# Reading a minibinder's interface, substitution by substitution

The target is a bacterial protein of the polyketide cyclase/dehydrase/lipid transport family: MATHEARTLQISIQRSWRDVYDYASIPENLPEWASGLTSALQRSGDEWLADSPAGKLRLRFAPPNKLGVLDHWVITETGEKVYIPLRVVANGENSEVTFTLFRLPGMDDEKFTADAAWVMRDLQKLKDVLEVQLIE

The starting design is a 63-residue minibinder: SREEDERRIAELMARLKRIVREGGDAEEAKRLIEEVEELAERIGMREIYIFLLPYIRYVKRNQ

In silico complex, binder last:
Amino acid sequence: MATHEARTLQISIQRSWRDVYDYASIPENLPEWASGLTSALQRSGDEWLADSPAGKLRLRFAPPNKLGVLDHWVITETGEKVYIPLRVVANGENSEVTFTLFRLPGMDDEKFTADAAWVMRDLQKLKDVLEVQLIE
Amino acid sequence: SREEDERRIAELMARLKRIVREGGDAEEAKRLIEEVEELAERIGMREIYIFLLPYIRYVKRNQ
């Protein structure tokens, strides 16, 4: 069993880890910050359905938990499945969010670097959404 | 525009499906994959690569 190349990407968010978890663990909120934009998510049993320009997606999310686990899985119509480890932990009064990015089969360095850059943009958008509430 | 890019991605994906279904030209499939990747990068569609995996495998198998 081969290990895929991985990068750990992270961002600090000036909200409690509980606040971050409470927002990010709600599947309906995902389109607000994740730039791989699908339509609004539609619940279907234990999964969530979304449309994209390239086809339909099924998403599965980690069960509700008190450990900051925000892991989810993205599955295409052809059965391609990607595990997305996403975690939030306390960082003092605030939070650190980590995203483990795996290199997909056949992805060259340019594509892997571009994917990492988009993940960082998504993490920044999550930060922006959550921190905008601090203004009031 | 993002909307134009999304429509083009959908069109190219449909063409890719047809090529694989009919055993079509792998070099054409490669060009379509590259265009989809470029459009997806422009609009931030990170999941595009997972959608492309079957077609990437097709191209490799037929080179």

The binder has three helices. Helix 1 rests on the target's P53–A54 loop, while helix 3 lies across strand residues including L57, T76, E80 and V82. Helix 2 and the loop after it meet a target helix bearing K111, D115 and W118. All structures and binding effects here come from computer prediction, not laboratory measurement.

## K17R

Would K17R strengthen the binder's grip? No, predicted binding stays roughly where it was. In helix 1, K17 has no steady partner, and arginine only grazes the target's A54, keeping the positive charge and adding little else. The starting design remains the current lead.

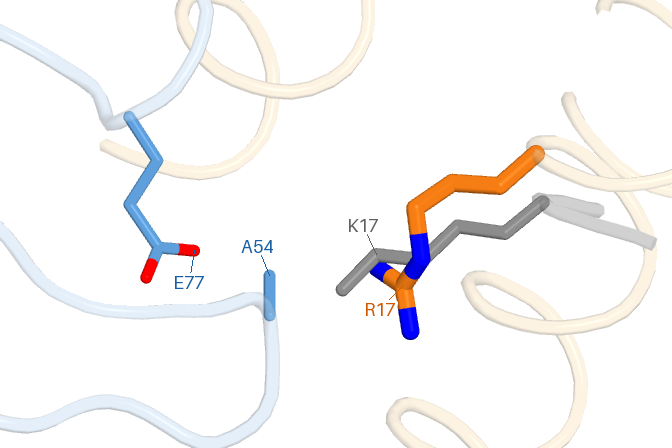
K17R near target A54 and E77, with the old side chain gray, the new one orange and target residues blue. Each close-up shows one of several predicted models, with close polar atoms joined by dashes; the text counts only contacts that most of the models share.

## I9V

Does I9V disrupt association with the target? No, modelled association is essentially unaffected. Valine is one carbon smaller than isoleucine, yet still reaches from helix 1 to the target's P53 and A54, so that carbon appears dispensable. The current lead keeps I9.

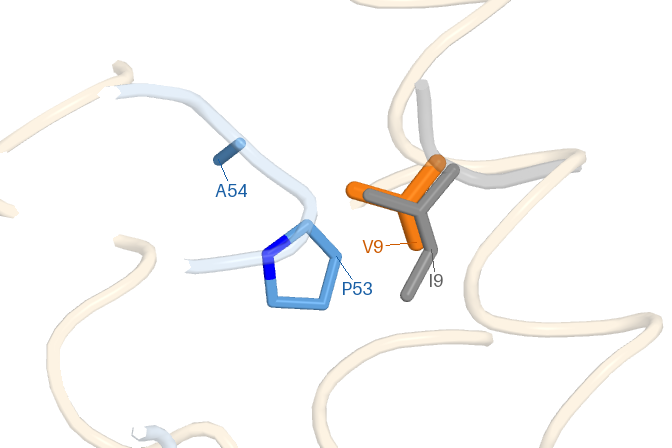
I9V beside target P53 and A54.

## M13E+R42Y

How does binding shift, if at all, with M13E+R42Y? The prediction hardly moves. In helix 1, glutamate rests against the target's A54 as methionine did. In helix 2, tyrosine only skims the target's W118, like the arginine before it. Binder A10 and E47 gain contacts with target P53 and L57, respectively, without evident benefit, and neither substitution is kept.

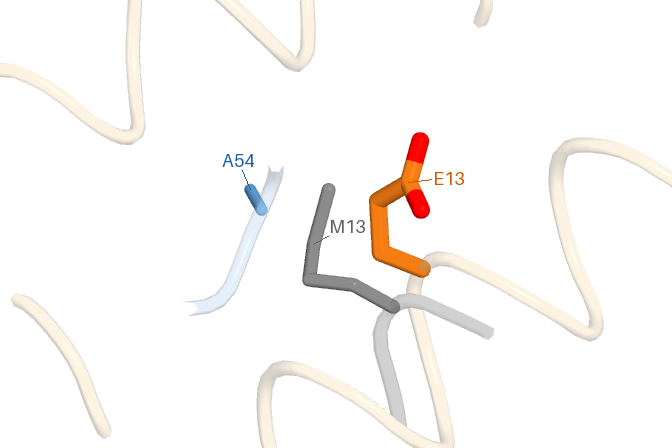
M13E beside target A54.

## R2V

R2V: keep or toss? Either would do, as computed binding is about the same. R2, at the start of helix 1, merely brushes the target's L37, and valine has no stable contact. Binder F51 also loses touch with target K56, apparently at little cost. R2 stays.

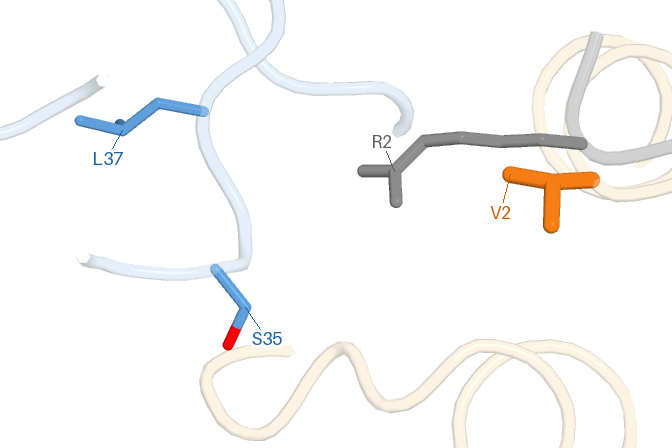
R2V with target S35 and L37.

## M13L+L53R

Is M13L+L53R better, worse or the same as the current lead? It is predicted to be worse, and is dropped. L13 still meets the target's A54, and R53 in helix 3 keeps leucine's partners, target E80 and P105. Elsewhere, binder I9 loses target P53, and binder F51 loses target K56.

Arginine forms no salt bridge with E80, so it may bring an uncompensated charge to a spot suited to nonpolar packing. The substitutions came together, however, and neither can be blamed alone.

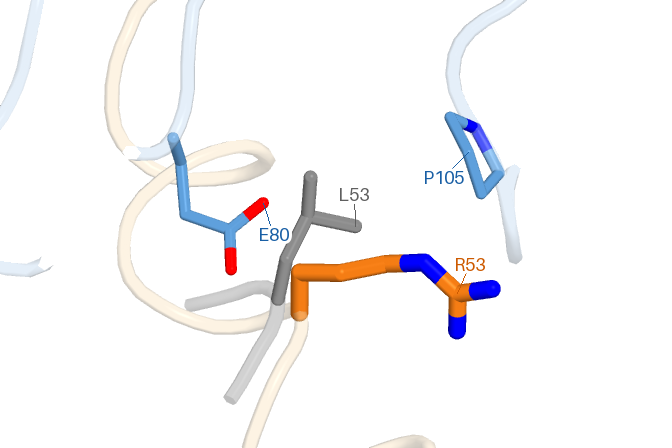
L53R beside target E80 and P105.

## R46Q

Would R46Q tighten the binder's hold? No, it weakens the predicted grip. From the loop before helix 3, R46 forms a salt bridge with the target's D115 and lies against W118 and V119. The glutamine variant cannot be placed reliably on the target, so its contacts are unknown. Glutamine may fall short because it offers neither a charge nor much nonpolar surface. R46 stays.

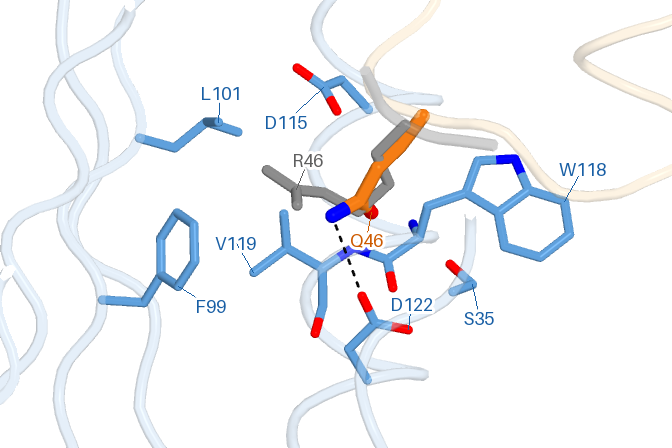
R46Q among target residues including D115, W118 and V119.

## A10Y

Does A10Y disturb the association? No, it is expected to hold about as well. Alanine in helix 1 makes only glancing contact with the target's P53, and the much larger tyrosine does no more. Aromatic rings can stack on proline, but this one finds no such fit and is not adopted.

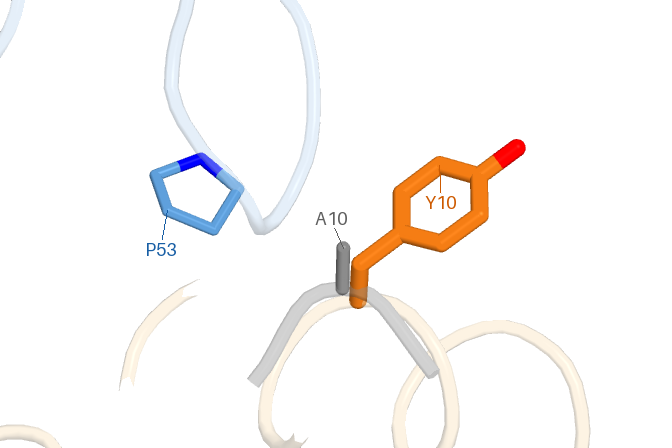
A10Y near target P53.

## M13V

Which way, if any, does M13V move binding? It makes no clear difference to the prediction. The short, branched valine touches the target's A54 just as methionine does, suggesting that this helix 1 contact needs no particular shape. The current lead keeps M13.

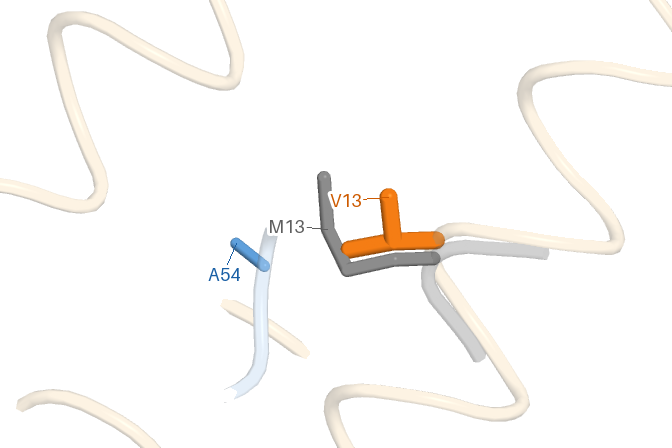
M13V beside target A54.

## M45H

Is M45H one to keep or toss? Either, since modelled binding is little changed. Methionine in the binder's loop sits against target G36 and P53. Histidine retains P53 and trades G36 for S52, with which it forms a hydrogen bond. The exchange seems to break even, and M45 stays.

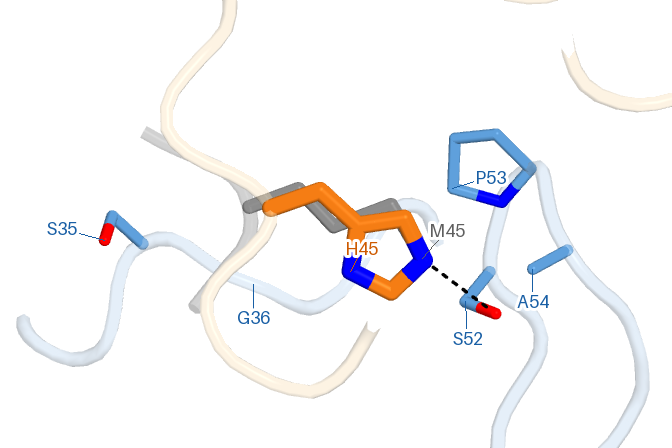
M45H with target residues including G36, S52 and P53.

## P54T

Is P54T better, worse or the same for binding? About the same, by prediction. Proline in helix 3 nestles against the target's T78 and E80, whereas threonine hydrogen-bonds to both. Binder K17 gains a salt bridge with target E77, while binder I50 loses contact with E80.

Polar groups must give up water to bond with each other, which may explain why the new bonds bring no net gain. P54 stays.

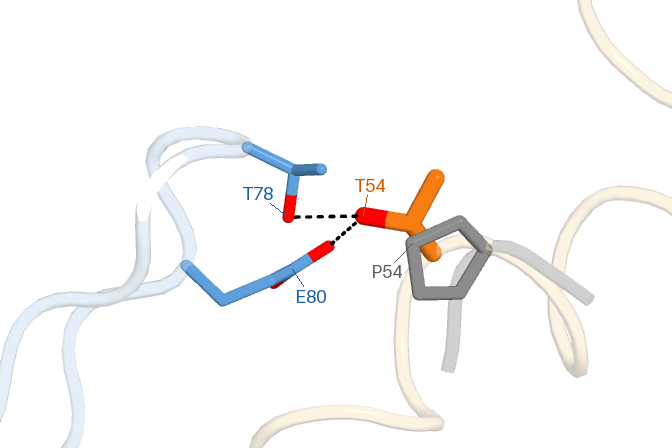
P54T beside target T78 and E80.

## R2K

Would R2K strengthen the grip? No, computed binding holds level. Lysine keeps the charge but gives up the faint contact with target L37, and binder F51 again parts from target K56. As with valine, position 2 looks peripheral, and the current lead is unchanged.

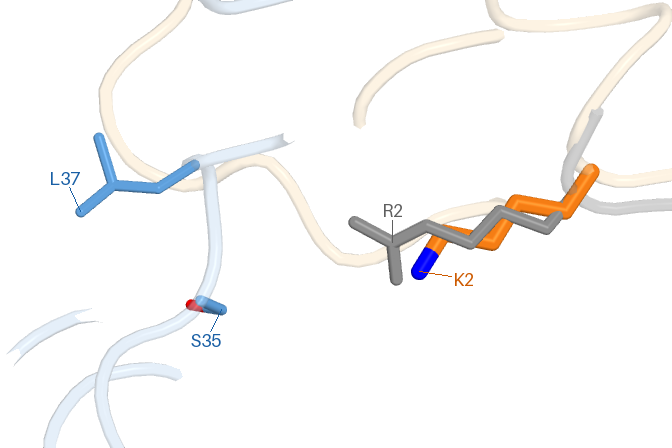
R2K with target S35 and L37.

## F51Y

Does F51Y disrupt association? Yes, predicted association suffers. In helix 3, F51 fits against the target's A54, G55, K56, L57 and T76. Tyrosine adds only a hydroxyl, which might be crowded or lack a hydrogen-bond partner there. That remains an inference, because the variant yields no dependable bound structure. It is set aside.

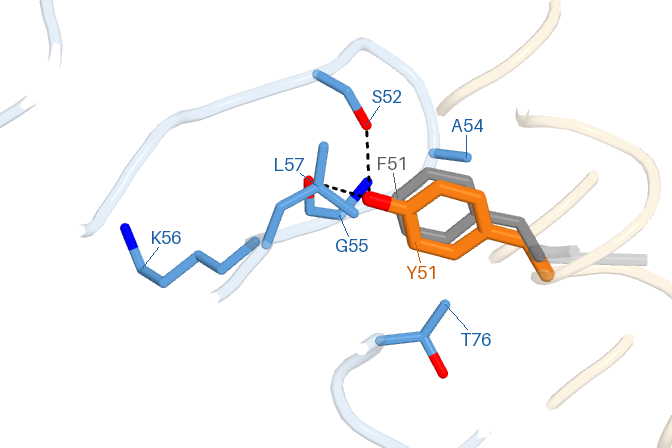
F51Y among target residues including A54, L57 and T76.

## R46I

How does binding shift, if at all, with R46I? It shows no real shift in the prediction. Isoleucine touches the target's D115 but loses arginine's salt bridge and its contacts with W118 and V119. Binder R2 gains a hydrogen bond to the backbone of target S35.

The salt bridge therefore seems replaceable. Nonpolar packing, perhaps helped by that new bond, may compensate in a way glutamine cannot. The current lead retains R46.

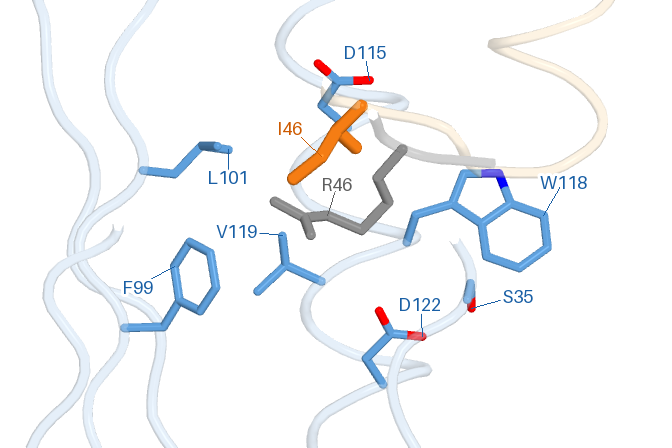
R46I among target residues including D115, W118 and V119.

## E47F

E47F: keep or toss? Keep, because predicted binding improves. At the start of helix 3, glutamate rests on the target's loop residue G36. Phenylalanine instead reaches V74 and I84 on the target's strands. Covering these hydrophobic side chains with a ring, while removing a nearby charge, plausibly explains the gain. This variant becomes the current lead.

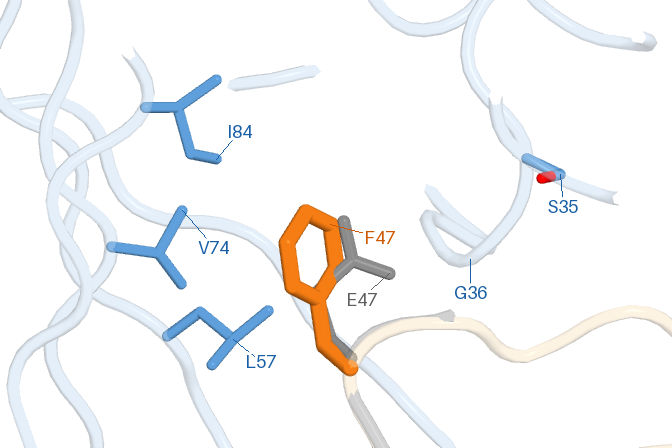
E47F with target residues including G36, V74 and I84.

## F51I+I56R

Is F51I+I56R better, worse or the same as the current lead? Better, according to the prediction. Both positions lie in helix 3. I51 keeps the target's A54, L57 and T76 while releasing G55 and K56. I56 had no lasting contact, and R56 just brushes target P105 and G106.

Elsewhere, binder A10 settles against target P53, binder E37 loses its packing against target K111, and binder G44 loses a backbone hydrogen bond to target S35. A smaller nonpolar residue may fit better alongside F47, but the contacts give no clear explanation and neither substitution is tested alone. Both are carried forward.

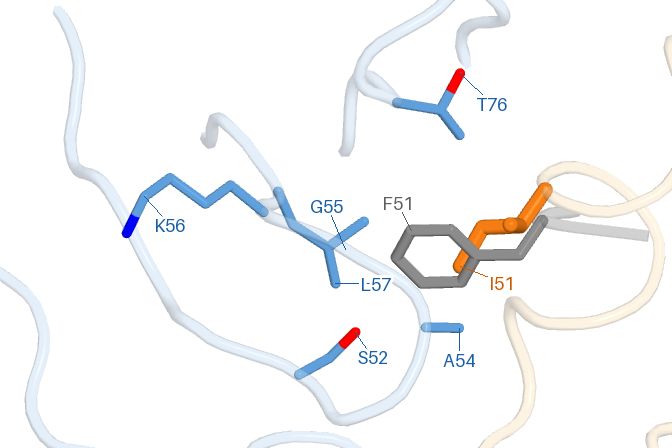
F51I among target residues including A54, L57 and T76.

## I50L

Would I50L strengthen the binder's hold? Yes, modelled binding is stronger. In the current lead, I50 in helix 3 contacts the target's T76, E80, V82 and P105. Leucine keeps the first three and exchanges P105 for K81, while binder F47 gains contact with target L57.

The two side chains are the same size, but leucine branches farther from the backbone, which may seat the helix more comfortably on the strands. I50L is kept.

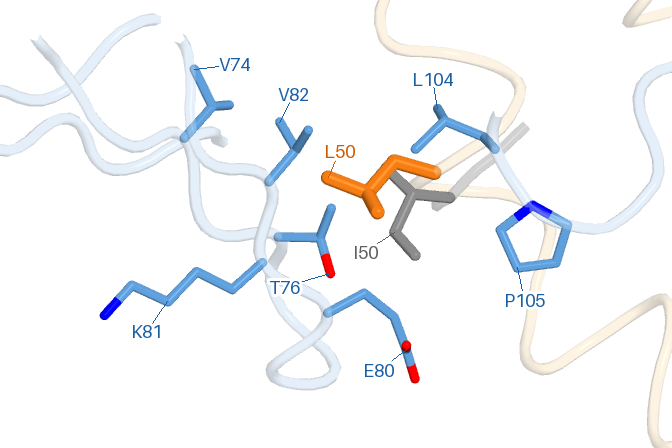
I50L with target residues including T76, E80, K81, V82 and P105.

## E47F+I50L+F51I+I56R

The best design overall carries these four helix 3 substitutions and is predicted to bind far better than the starting design.

Its sequence is: SREEDERRIAELMARLKRIVREGGDAEEAKRLIEEVEELAERIGMRFIYLILLPYRRYVKRNQ

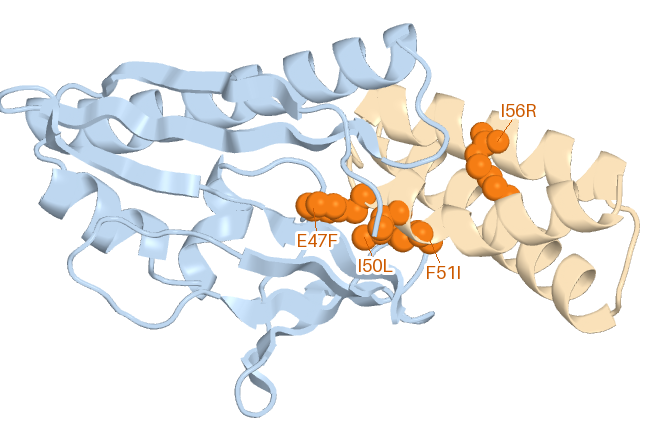
The final complex, with the target pale blue, the binder pale orange and the side chains that differ from the start as orange spheres.

## What this target wants from a binder

The predictions favor a hydrophobic face on helix 3, shaped to the target's strands. That means phenylalanine at binder position 47 against L57, V74, V82 and I84, and leucine at 50 across T76, E80, K81 and V82. Position 51 appears to want a nonpolar side chain against target A54, L57 and T76, with isoleucine favored when paired with binder R56.

Around this core, binder L53 and P54 lie against target E80, and the binder's K17, E37, R46 and R57 form salt bridges with the target's E77, K111, D115 and E80, respectively. Not every bridge need be essential, since position 46 accepts isoleucine about as well as arginine.

The predictions disfavor glutamine at 46, tyrosine at 51 and the M13L+L53R pair. Single substitutions in helix 1 and extra hydrogen bonds at 45 or 54 make little difference, so the nonpolar fit of helix 3 deserves attention first.